# Substitutions in a minibinder against bacterial methylated-DNA--protein-cysteine methyltransferase

Target sequence: MTVRWTVVDTPIGPLSCAVDDIGLCALQFGALDVVQDVDPLLDDVAGQLRAYFAGELVEFTVPVSVRRGSDFERAVWAELSRIPYGETHTYGEVARAVGEPDAARAVGVACNRNPVAVVVPCHRVVGAGGKLVGFGGGLPRKRHLLELEARVRMEHDWLA

Starting binder sequence: MEDKEEKEKLEELIERAEKYDSKLVKEYLEFIERKKKNGPPNYGSDRLSIEYRPFKHVLIKKLDSEDSEEERKVIKIFIEDVDEDIEEIDELER

In silico complex, binder last:
């Protein structure tokens, strides 16, 4: 299965994206030193990312191809995808949702191992009391993503 | 203590604002009640990112489009109130 790469410039820096024959299989912070491919699915991913950061897209429709991860990690990543745009859940809430109520710390580890950042929304998980505990791309990027989503939601909900 | 006069002005403007049938003003009044109940945001909490900074942005956007001078004055006071909290937290991070 041939993996194809592109780098997308965004307000949180360059994002390196990879697709396989199924869908988006990697999204990483930073610009990898890769030959950028021409591919219709990569074009779709790039377009959705640009729309997301412009506040014009609230749900990604690009297929996601999860290539690795334990049963627990995959269950966590699936649960992350159910957190609505502009909302947050705690690590404990995610742990309960995947049937492992005592596993909040392990949920945090799984979030950091998320292969497809932003699209699988690990940024929407926070600590008790809303504490921003950690993020694989750094807390400044996590804050940007959360602020963007909250701002867009408030504009839609509160401005006539 | 020196804030007593400003607080009395804010309370008076809030009382006037309660008469507006505006969703944004109602949401701001609810924000004030949540602030009274919960206290100021903790350093490093998501409240700055998902409540305070987004709300400032929305208030500014409404101000830019608001023609009523009375409502513009109320919105400006709301922006100053929210921004004071944001600046205090930002100074602690420095």
């Amino acid at each position: 299965m041939t993996v194809r790469w592109t780098v997308v410039d965004t307000p949180i820096g360059p994002l390196s994206c990879a697709v396989d024959d199924i869908g988006l299989c990697a999204l990483q912070f930073g610009a990898l030193d890769v030959v950028q491919d021409v591919d219709p699915l990569l074009d779709d991913v790039a377009g959705q990312l640009r729309a997301y950061f412009a506040g014009e897209l609230v749900e990604f429709t690009v297929p996601v191809s999860v290539r690795r991860g334990s049963d627990f990690e995959r269950a966590v990543w699936a649960e992350l995808s159910r957190i609505p745009y502009g909302e947050t859940h705690t690590y404990g809430e995610v742990a309960r949702a995947v049937g492992e109520p005592d596993a909040a710390r392990a949920v945090g580890v799984a979030c950091n191992r998320n292969p497809v950042a932003v699209v699988v929304p690990c940024h929407r998980v926070v600590g008790a009391g809303g504490k921003l505990v950690g993020f694989g791309g750094g807390l400044p990027r996590k804050r940007h993503l959360l602020e963007l989503e909250a701002r867009v939601r408030m504009e839609h909900d509160w401005l006539a | 203590m020196e804030d007593k006069e400003e607080k009395e002005k804010l309370e008076e403007l809030i009382e006037r604002a309660e008469k507006y049938d505006s969703k944004l003003v109602k949401e701001y009044l609810e924000f004030i009640e949540r602030k009274k109940k919960n206290g100021p945001p903790n350093y490093g909490s998501d409240r700055l990112s998902i409540e305070y900074r987004p709300f400032k942005h929305v208030l500014i956007k409404k101000l830019d489009s608001e023609d009523s001078e009375e409502e513009r004055k109320v919105i400006k006071i709301f922006i100053e109130d929210v921004d004071e909290d944001i600046e205090e937290i930002d100074e602690l991070e420095r």

All structures and binding outcomes described here were predicted computationally, not measured.

## p.Pro54Asn

Computationally, the mutant carrying p.Pro54Asn bound far less well than the starting binder, which served as the first template. Pro54, in binder helix 3, had nestled among target residues Glu147, Ala150, Arg151 and Met154. The mutant could not be placed reliably, possibly because this site would bury a polar amide without satisfying its hydrogen bonds.

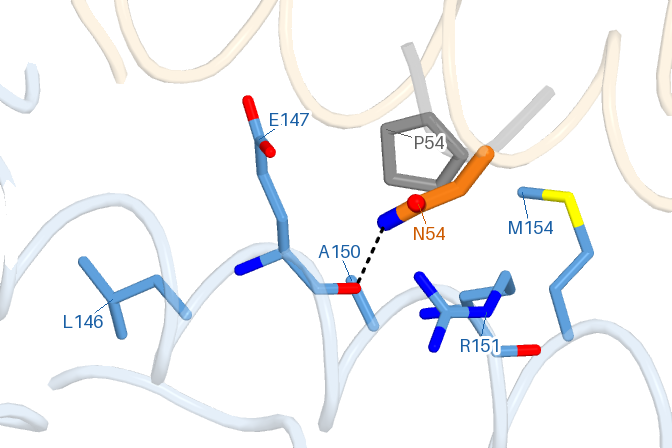
The p.Pro54Asn substitution, with the old side chain gray, the new one orange, and target Leu146, Glu147, Ala150, Arg151 and Met154 blue. In every panel, a dashed line is a polar contact in that particular model; the text goes by what most predictions agree on, which may be fewer bonds.

## p.His57Asp

When p.His57Asp was introduced into helix 3, predicted affinity held about level, and the template was retained. Histidine had touched target Arg151 and hydrogen-bonded to target Glu155, whereas the negatively charged aspartate formed a salt bridge with Arg151. Binder Glu51 and Phe55 gained contact with target Met154, but binder Gly44 lost its backbone hydrogen bond to target Leu132, so gains and losses may have cancelled.

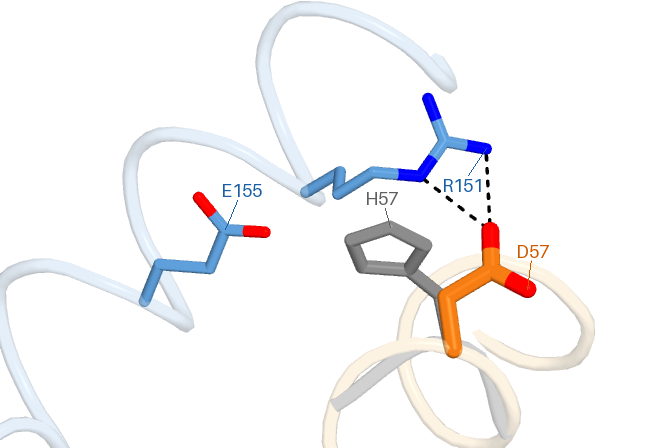
The p.His57Asp substitution beside target Arg151 and Glu155.

## p.His57Asp + p.Val58Ile + p.Lys61Arg

Within helix 3, p.His57Asp + p.Val58Ile + p.Lys61Arg favored predicted binding, and this mutant became the template. Asp57 again paired with target Arg151. The larger Ile58 kept valine's contacts with target Met154 and Glu155 but touched Trp158 instead of Leu159, while Arg61 preserved the salt bridge to target Glu155.

The binder shifted, bringing its Glu51 against target Met154 and its Arg53 near the similarly charged target Arg143, and losing backbone hydrogen bonds to target Gly130 and Leu132. Because Asp57 alone had been neutral, the gain probably required at least one of the other substitutions.

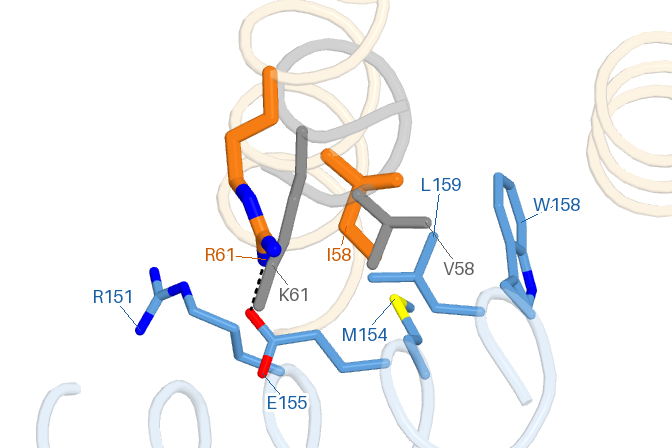
The p.Val58Ile + p.Lys61Arg substitutions with target Arg151, Met154, Glu155, Trp158 and Leu159.

## p.Glu27Ala + p.Arg53Asn

In the models, the p.Glu27Ala + p.Arg53Asn mutant bound much more poorly than the template. Glu27, in binder helix 2, had rested against target Trp158, and binder Arg53 had formed a salt bridge with target Glu147. A short, neutral asparagine cannot replace that charge pair, which may have contributed, but no dependable complex emerged and the effects could not be separated.

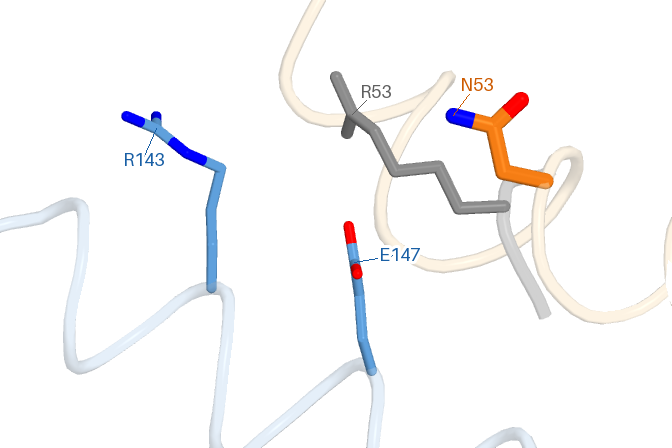
The p.Arg53Asn substitution near target Arg143 and Glu147.

## p.Phe78Leu

With p.Phe78Leu in binder helix 4, predicted affinity probably fell, and the substitution was dropped. Neither side chain touched the target consistently, so the contacts did not explain the result.

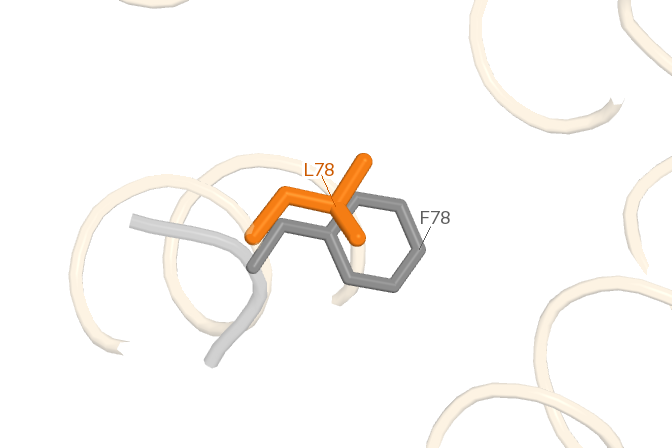
The p.Phe78Leu substitution, with no target residue close enough to draw.

## p.Glu27Ala + p.Gly44Ser + p.Glu51Gln

The combination p.Glu27Ala + p.Gly44Ser + p.Glu51Gln disfavored modelled binding and was not kept. Binder Ala27 and Gln51 still met target Trp158 and Met154, respectively. In the binder loop, Ser44 made a backbone hydrogen bond with target Gly129, where glycine had lacked a stable contact. The binder also moved on the target, but these contacts offered no clear cause for the decline.

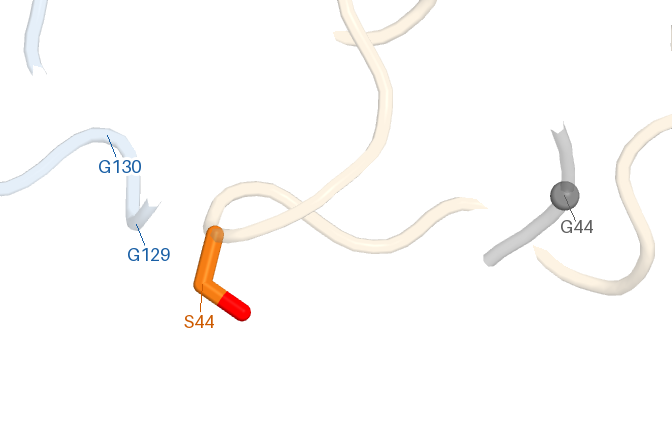
The p.Gly44Ser substitution near target Gly129 and Gly130, with the old binder superimposed on the new pose.

## p.Arg34Met + p.Gly44Ser + p.Ile50Val

The mutant carrying p.Arg34Met + p.Gly44Ser + p.Ile50Val was computed to bind far worse than the template, and its position was uncertain. Of the replaced binder residues, only Ile50 in helix 3 had consistently engaged the target, at Leu146. Shortening it may have loosened hydrophobic packing, although this change was not tested alone.

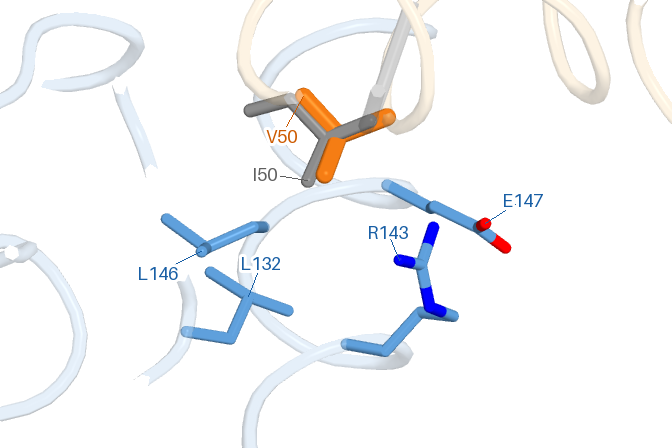
The p.Ile50Val substitution among target Leu132, Arg143, Leu146 and Glu147.

## p.Ser49Arg + p.Pro54Tyr + p.Phe55Ile

When p.Ser49Arg + p.Pro54Tyr + p.Phe55Ile entered helix 3, predicted affinity fell sharply, leaving no credible binding mode. In the template, Ser49 had hydrogen-bonded to target Arg143, Pro54 had sat against the target helix around Ala150, and Phe55 had covered target Met154 and Trp158. Repulsion between arginines, crowding by tyrosine and loss of aromatic packing were all plausible causes.

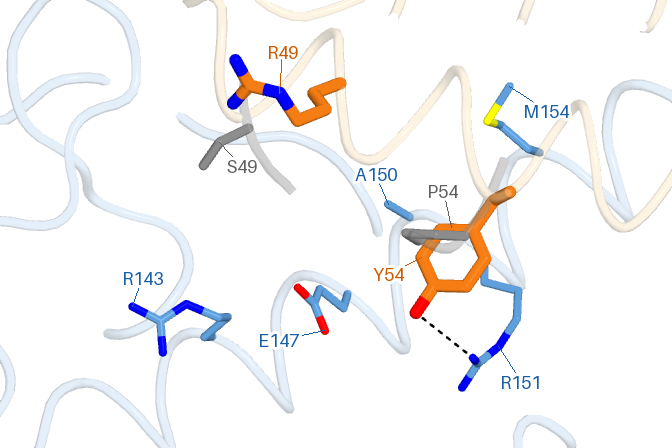
The p.Ser49Arg + p.Pro54Tyr substitutions with target Arg143, Glu147, Ala150, Arg151 and Met154.

## p.Arg34Met + p.Gly44Ser + p.Glu51Gln

Together, p.Arg34Met + p.Gly44Ser + p.Glu51Gln strongly disfavored predicted binding. Among these template positions, only Glu51 had a persistent partner, target Met154. Glutamine preserves glutamate's size while removing its charge, but with no trustworthy model of the complex, the loss remained unexplained.

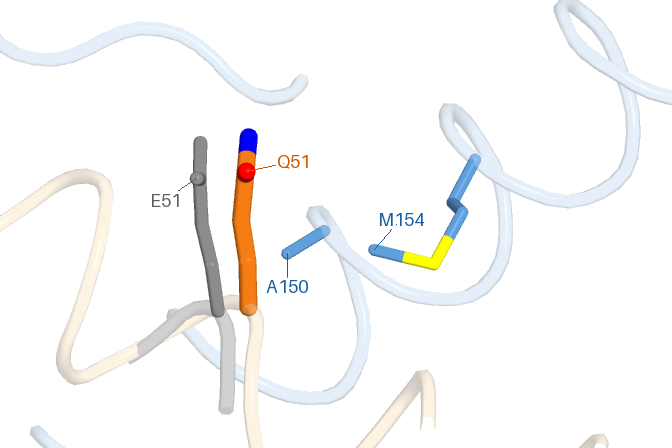
The p.Glu51Gln substitution beside target Ala150 and Met154.

## p.Glu27Ile + p.Glu51Asn + p.Phe55Tyr

Computationally, the p.Glu27Ile + p.Glu51Asn + p.Phe55Tyr mutant compared very unfavorably with the template and had no well-defined placement. The original binder residues had all lain against the hydrophobic patch of target Met154 and Trp158. Branching at position 27, a shorter side chain at 51 or an added hydroxyl at 55 could each have disturbed that fit.

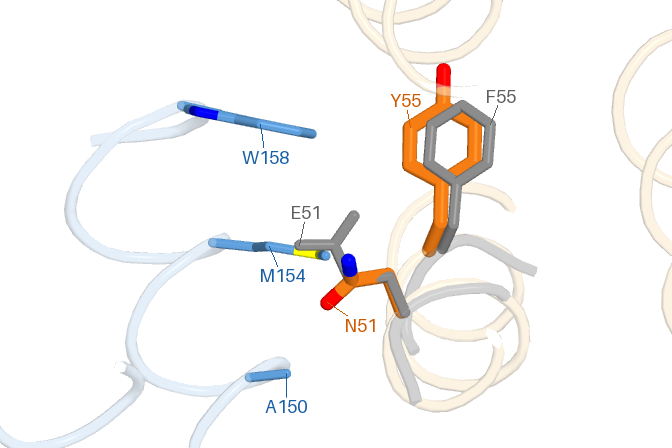
The p.Glu51Asn + p.Phe55Tyr substitutions with target Ala150, Met154 and Trp158.

## p.Gly44Ser + p.Pro54Ala

On introduction of p.Gly44Ser + p.Pro54Ala, predicted affinity rose, and the mutant became the template. Unlike the glycine it replaced, Ser44 hydrogen-bonded to the backbone of target Gly129 and Lys131 and leaned against Lys131. Ala54 kept proline's contacts with target Ala150 and Arg151 and exchanged Glu147 for Met154.

Binder Asp46 also engaged target Lys131 and Leu132, and binder Arg53 no longer lay close to target Arg143. Alanine is small and suits a helix, while serine may have helped secure the loop. However, earlier Ser44 combinations had fared poorly, and neither substitution could be credited alone.

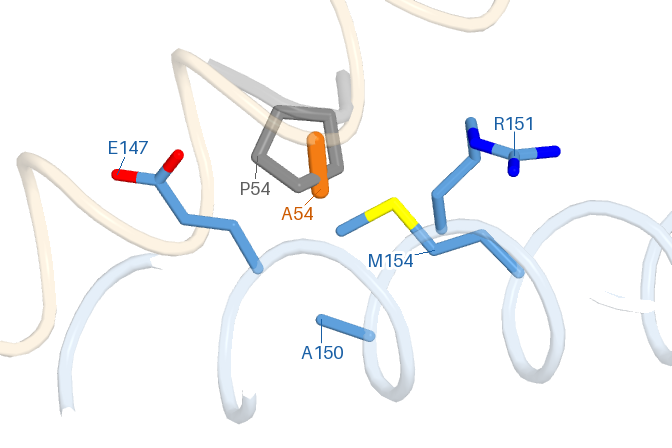
The p.Pro54Ala substitution among target Glu147, Ala150, Arg151 and Met154.

## p.Glu51Gln + p.Arg53Ala

Within helix 3, p.Glu51Gln + p.Arg53Ala disfavored computed binding, and the template stood. Glu51 had packed against target Met154, whereas Gln51 only grazed Met154 and Ala150. Ala53 still touched target Glu147 but offered no complementary charge. Either change may have outweighed a new hydrogen bond from binder Ser49 to target Arg143.

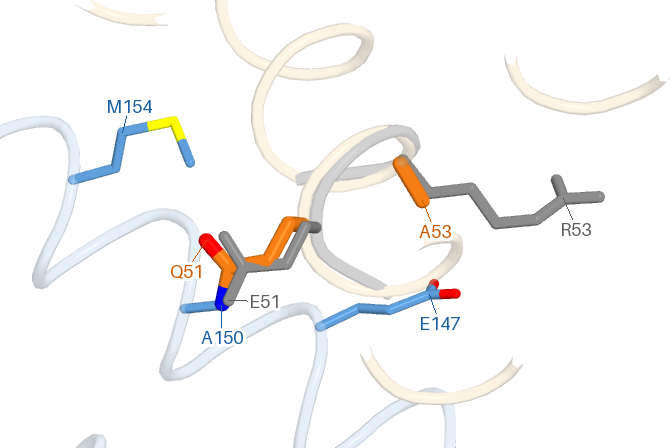
The p.Glu51Gln + p.Arg53Ala substitutions with target Glu147, Ala150 and Met154.

## p.Ser44Tyr

The p.Ser44Tyr mutant was predicted to bind far more weakly than the template. Tyrosine merely rested on target Gly129, giving up serine's hydrogen bonds to target Gly129 and Lys131. The bulky ring probably prevented the close approach of the two loops that those bonds required.

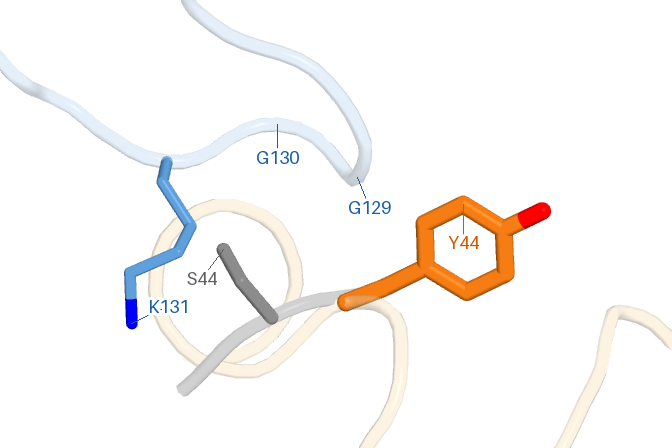
The p.Ser44Tyr substitution beside target Gly129, Gly130 and Lys131.

## p.Glu27Ala

When p.Glu27Ala was made alone, predicted affinity rose, giving a new template. Ala27 retained contact with target Trp158 and added Leu159. Binder Phe31 and Arg34 also reached Trp158, although binder Ile58 lost it and binder Glu93 lost a salt bridge to target Arg143.

Removing a long, charged side chain may have let helix 2 settle against this hydrophobic surface. The same substitution had appeared in two unfavorable combinations, where its partners or the earlier template may have masked any benefit.

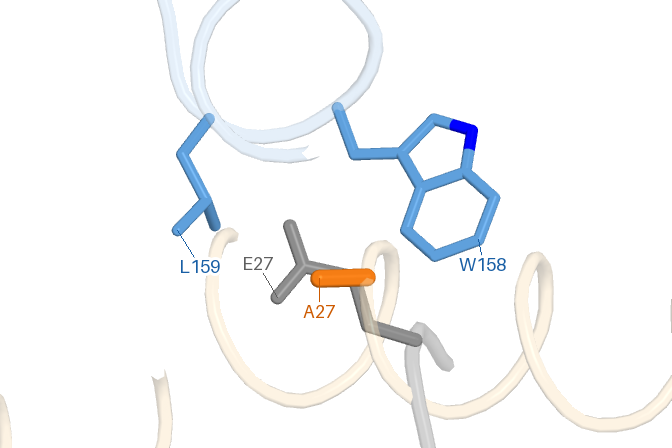
The p.Glu27Ala substitution beside target Trp158 and Leu159.

## p.Lys4Glu + p.Arg34Met + p.Tyr43Thr

The set p.Lys4Glu + p.Arg34Met + p.Tyr43Thr favored modelled binding and was carried into the template. In helix 2, Met34 kept arginine's contact with target Trp158 and extended to target Met154. Both before and after, binder position 4 in helix 1 had no lasting target contact, and loop position 43 only brushed target Gly129. A flexible, nonpolar methionine on the hydrophobic patch was the most direct explanation, but it was never isolated and had featured in two poor combinations on an earlier template.

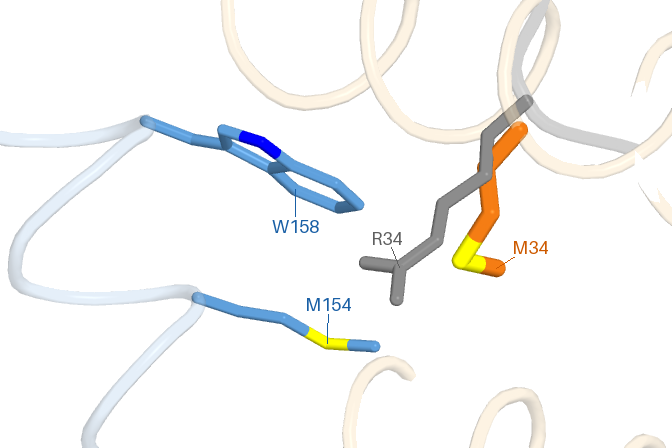
The p.Arg34Met substitution beside target Met154 and Trp158.

## p.Glu30Tyr + p.Asp46Pro + p.Arg47Gln

Computationally, the p.Glu30Tyr + p.Asp46Pro + p.Arg47Gln mutant bound much less well than the template. Binder Asp46, early in helix 3, had contacted target Lys131 and Leu132, hydrogen-bonded to the Leu132 backbone and formed a salt bridge with target Arg143. Pro46 simply lay against target Gly129 and Gly130. Binder position 47 traded contact with target Gly130 for a hydrogen bond to target Thr88, while position 30 stayed on target Trp158.

Binder Ala27 and Met34 also lost target Trp158 and Met154, respectively, and binder Ser44 lost a hydrogen bond to target Gly129. Removing the Asp46 carboxylate may have unsettled the wider interface, though the accompanying substitutions could have contributed.

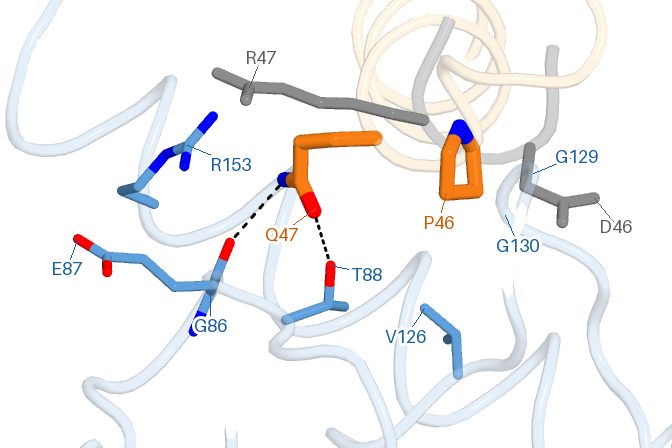
The p.Asp46Pro + p.Arg47Gln substitutions with target Gly86, Glu87, Thr88, Val126, Gly129, Gly130 and Arg153, with the old binder superimposed on the new pose.

## Final design and predicted preferences

The best design carried p.Lys4Glu + p.Glu27Ala + p.Arg34Met + p.Tyr43Thr + p.Gly44Ser + p.Pro54Ala + p.His57Asp + p.Val58Ile + p.Lys61Arg. It was predicted to bind far better than the starting binder, with a confidently modelled interface.

Final binder sequence: MEDEEEKEKLEELIERAEKYDSKLVKAYLEFIEMKKKNGPPNTSSDRLSIEYRAFKDILIRKLDSEDSEEERKVIKIFIEDVDEDIEEIDELER

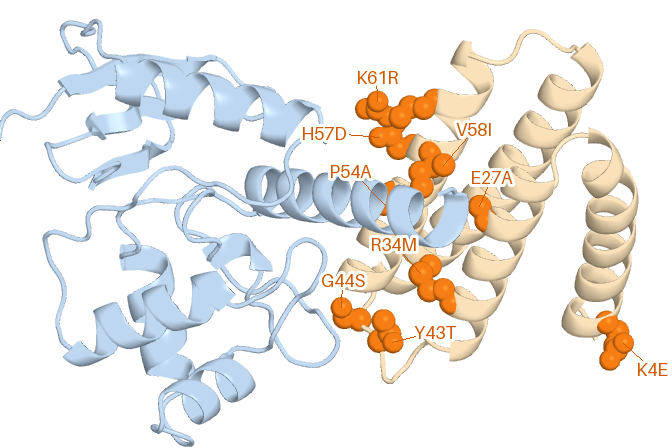
The final complex, with the target pale blue, the binder pale orange and side chains that differ from the start as orange spheres.

The predictions favored largely nonpolar coverage of target Met154, Trp158 and Leu159, supplied by a small binder Ala27 alongside Phe31, Met34, Phe55 and Ile58. They favored a compact, nonpolar residue at binder position 54, facing target Ala150 and Arg151. Complementary charges bordered this core, with binder Asp46 at target Arg143, binder Arg53 at target Glu147 and binder Asp57 at target Arg151, although Asp57 alone gave no gain. The target loop from Gly129 to Leu132 was best matched by short hydrogen-bonding residues, binder Ser44 and Asp46.

The clearest binder changes to avoid were asparagine at position 54 and tyrosine at 44, each strongly unfavorable alone. On the weaker evidence of combined substitutions, the predictions also favored avoiding bulk at position 54 and preserving binder Asp46, Ile50, Glu51, Arg53 and Phe55.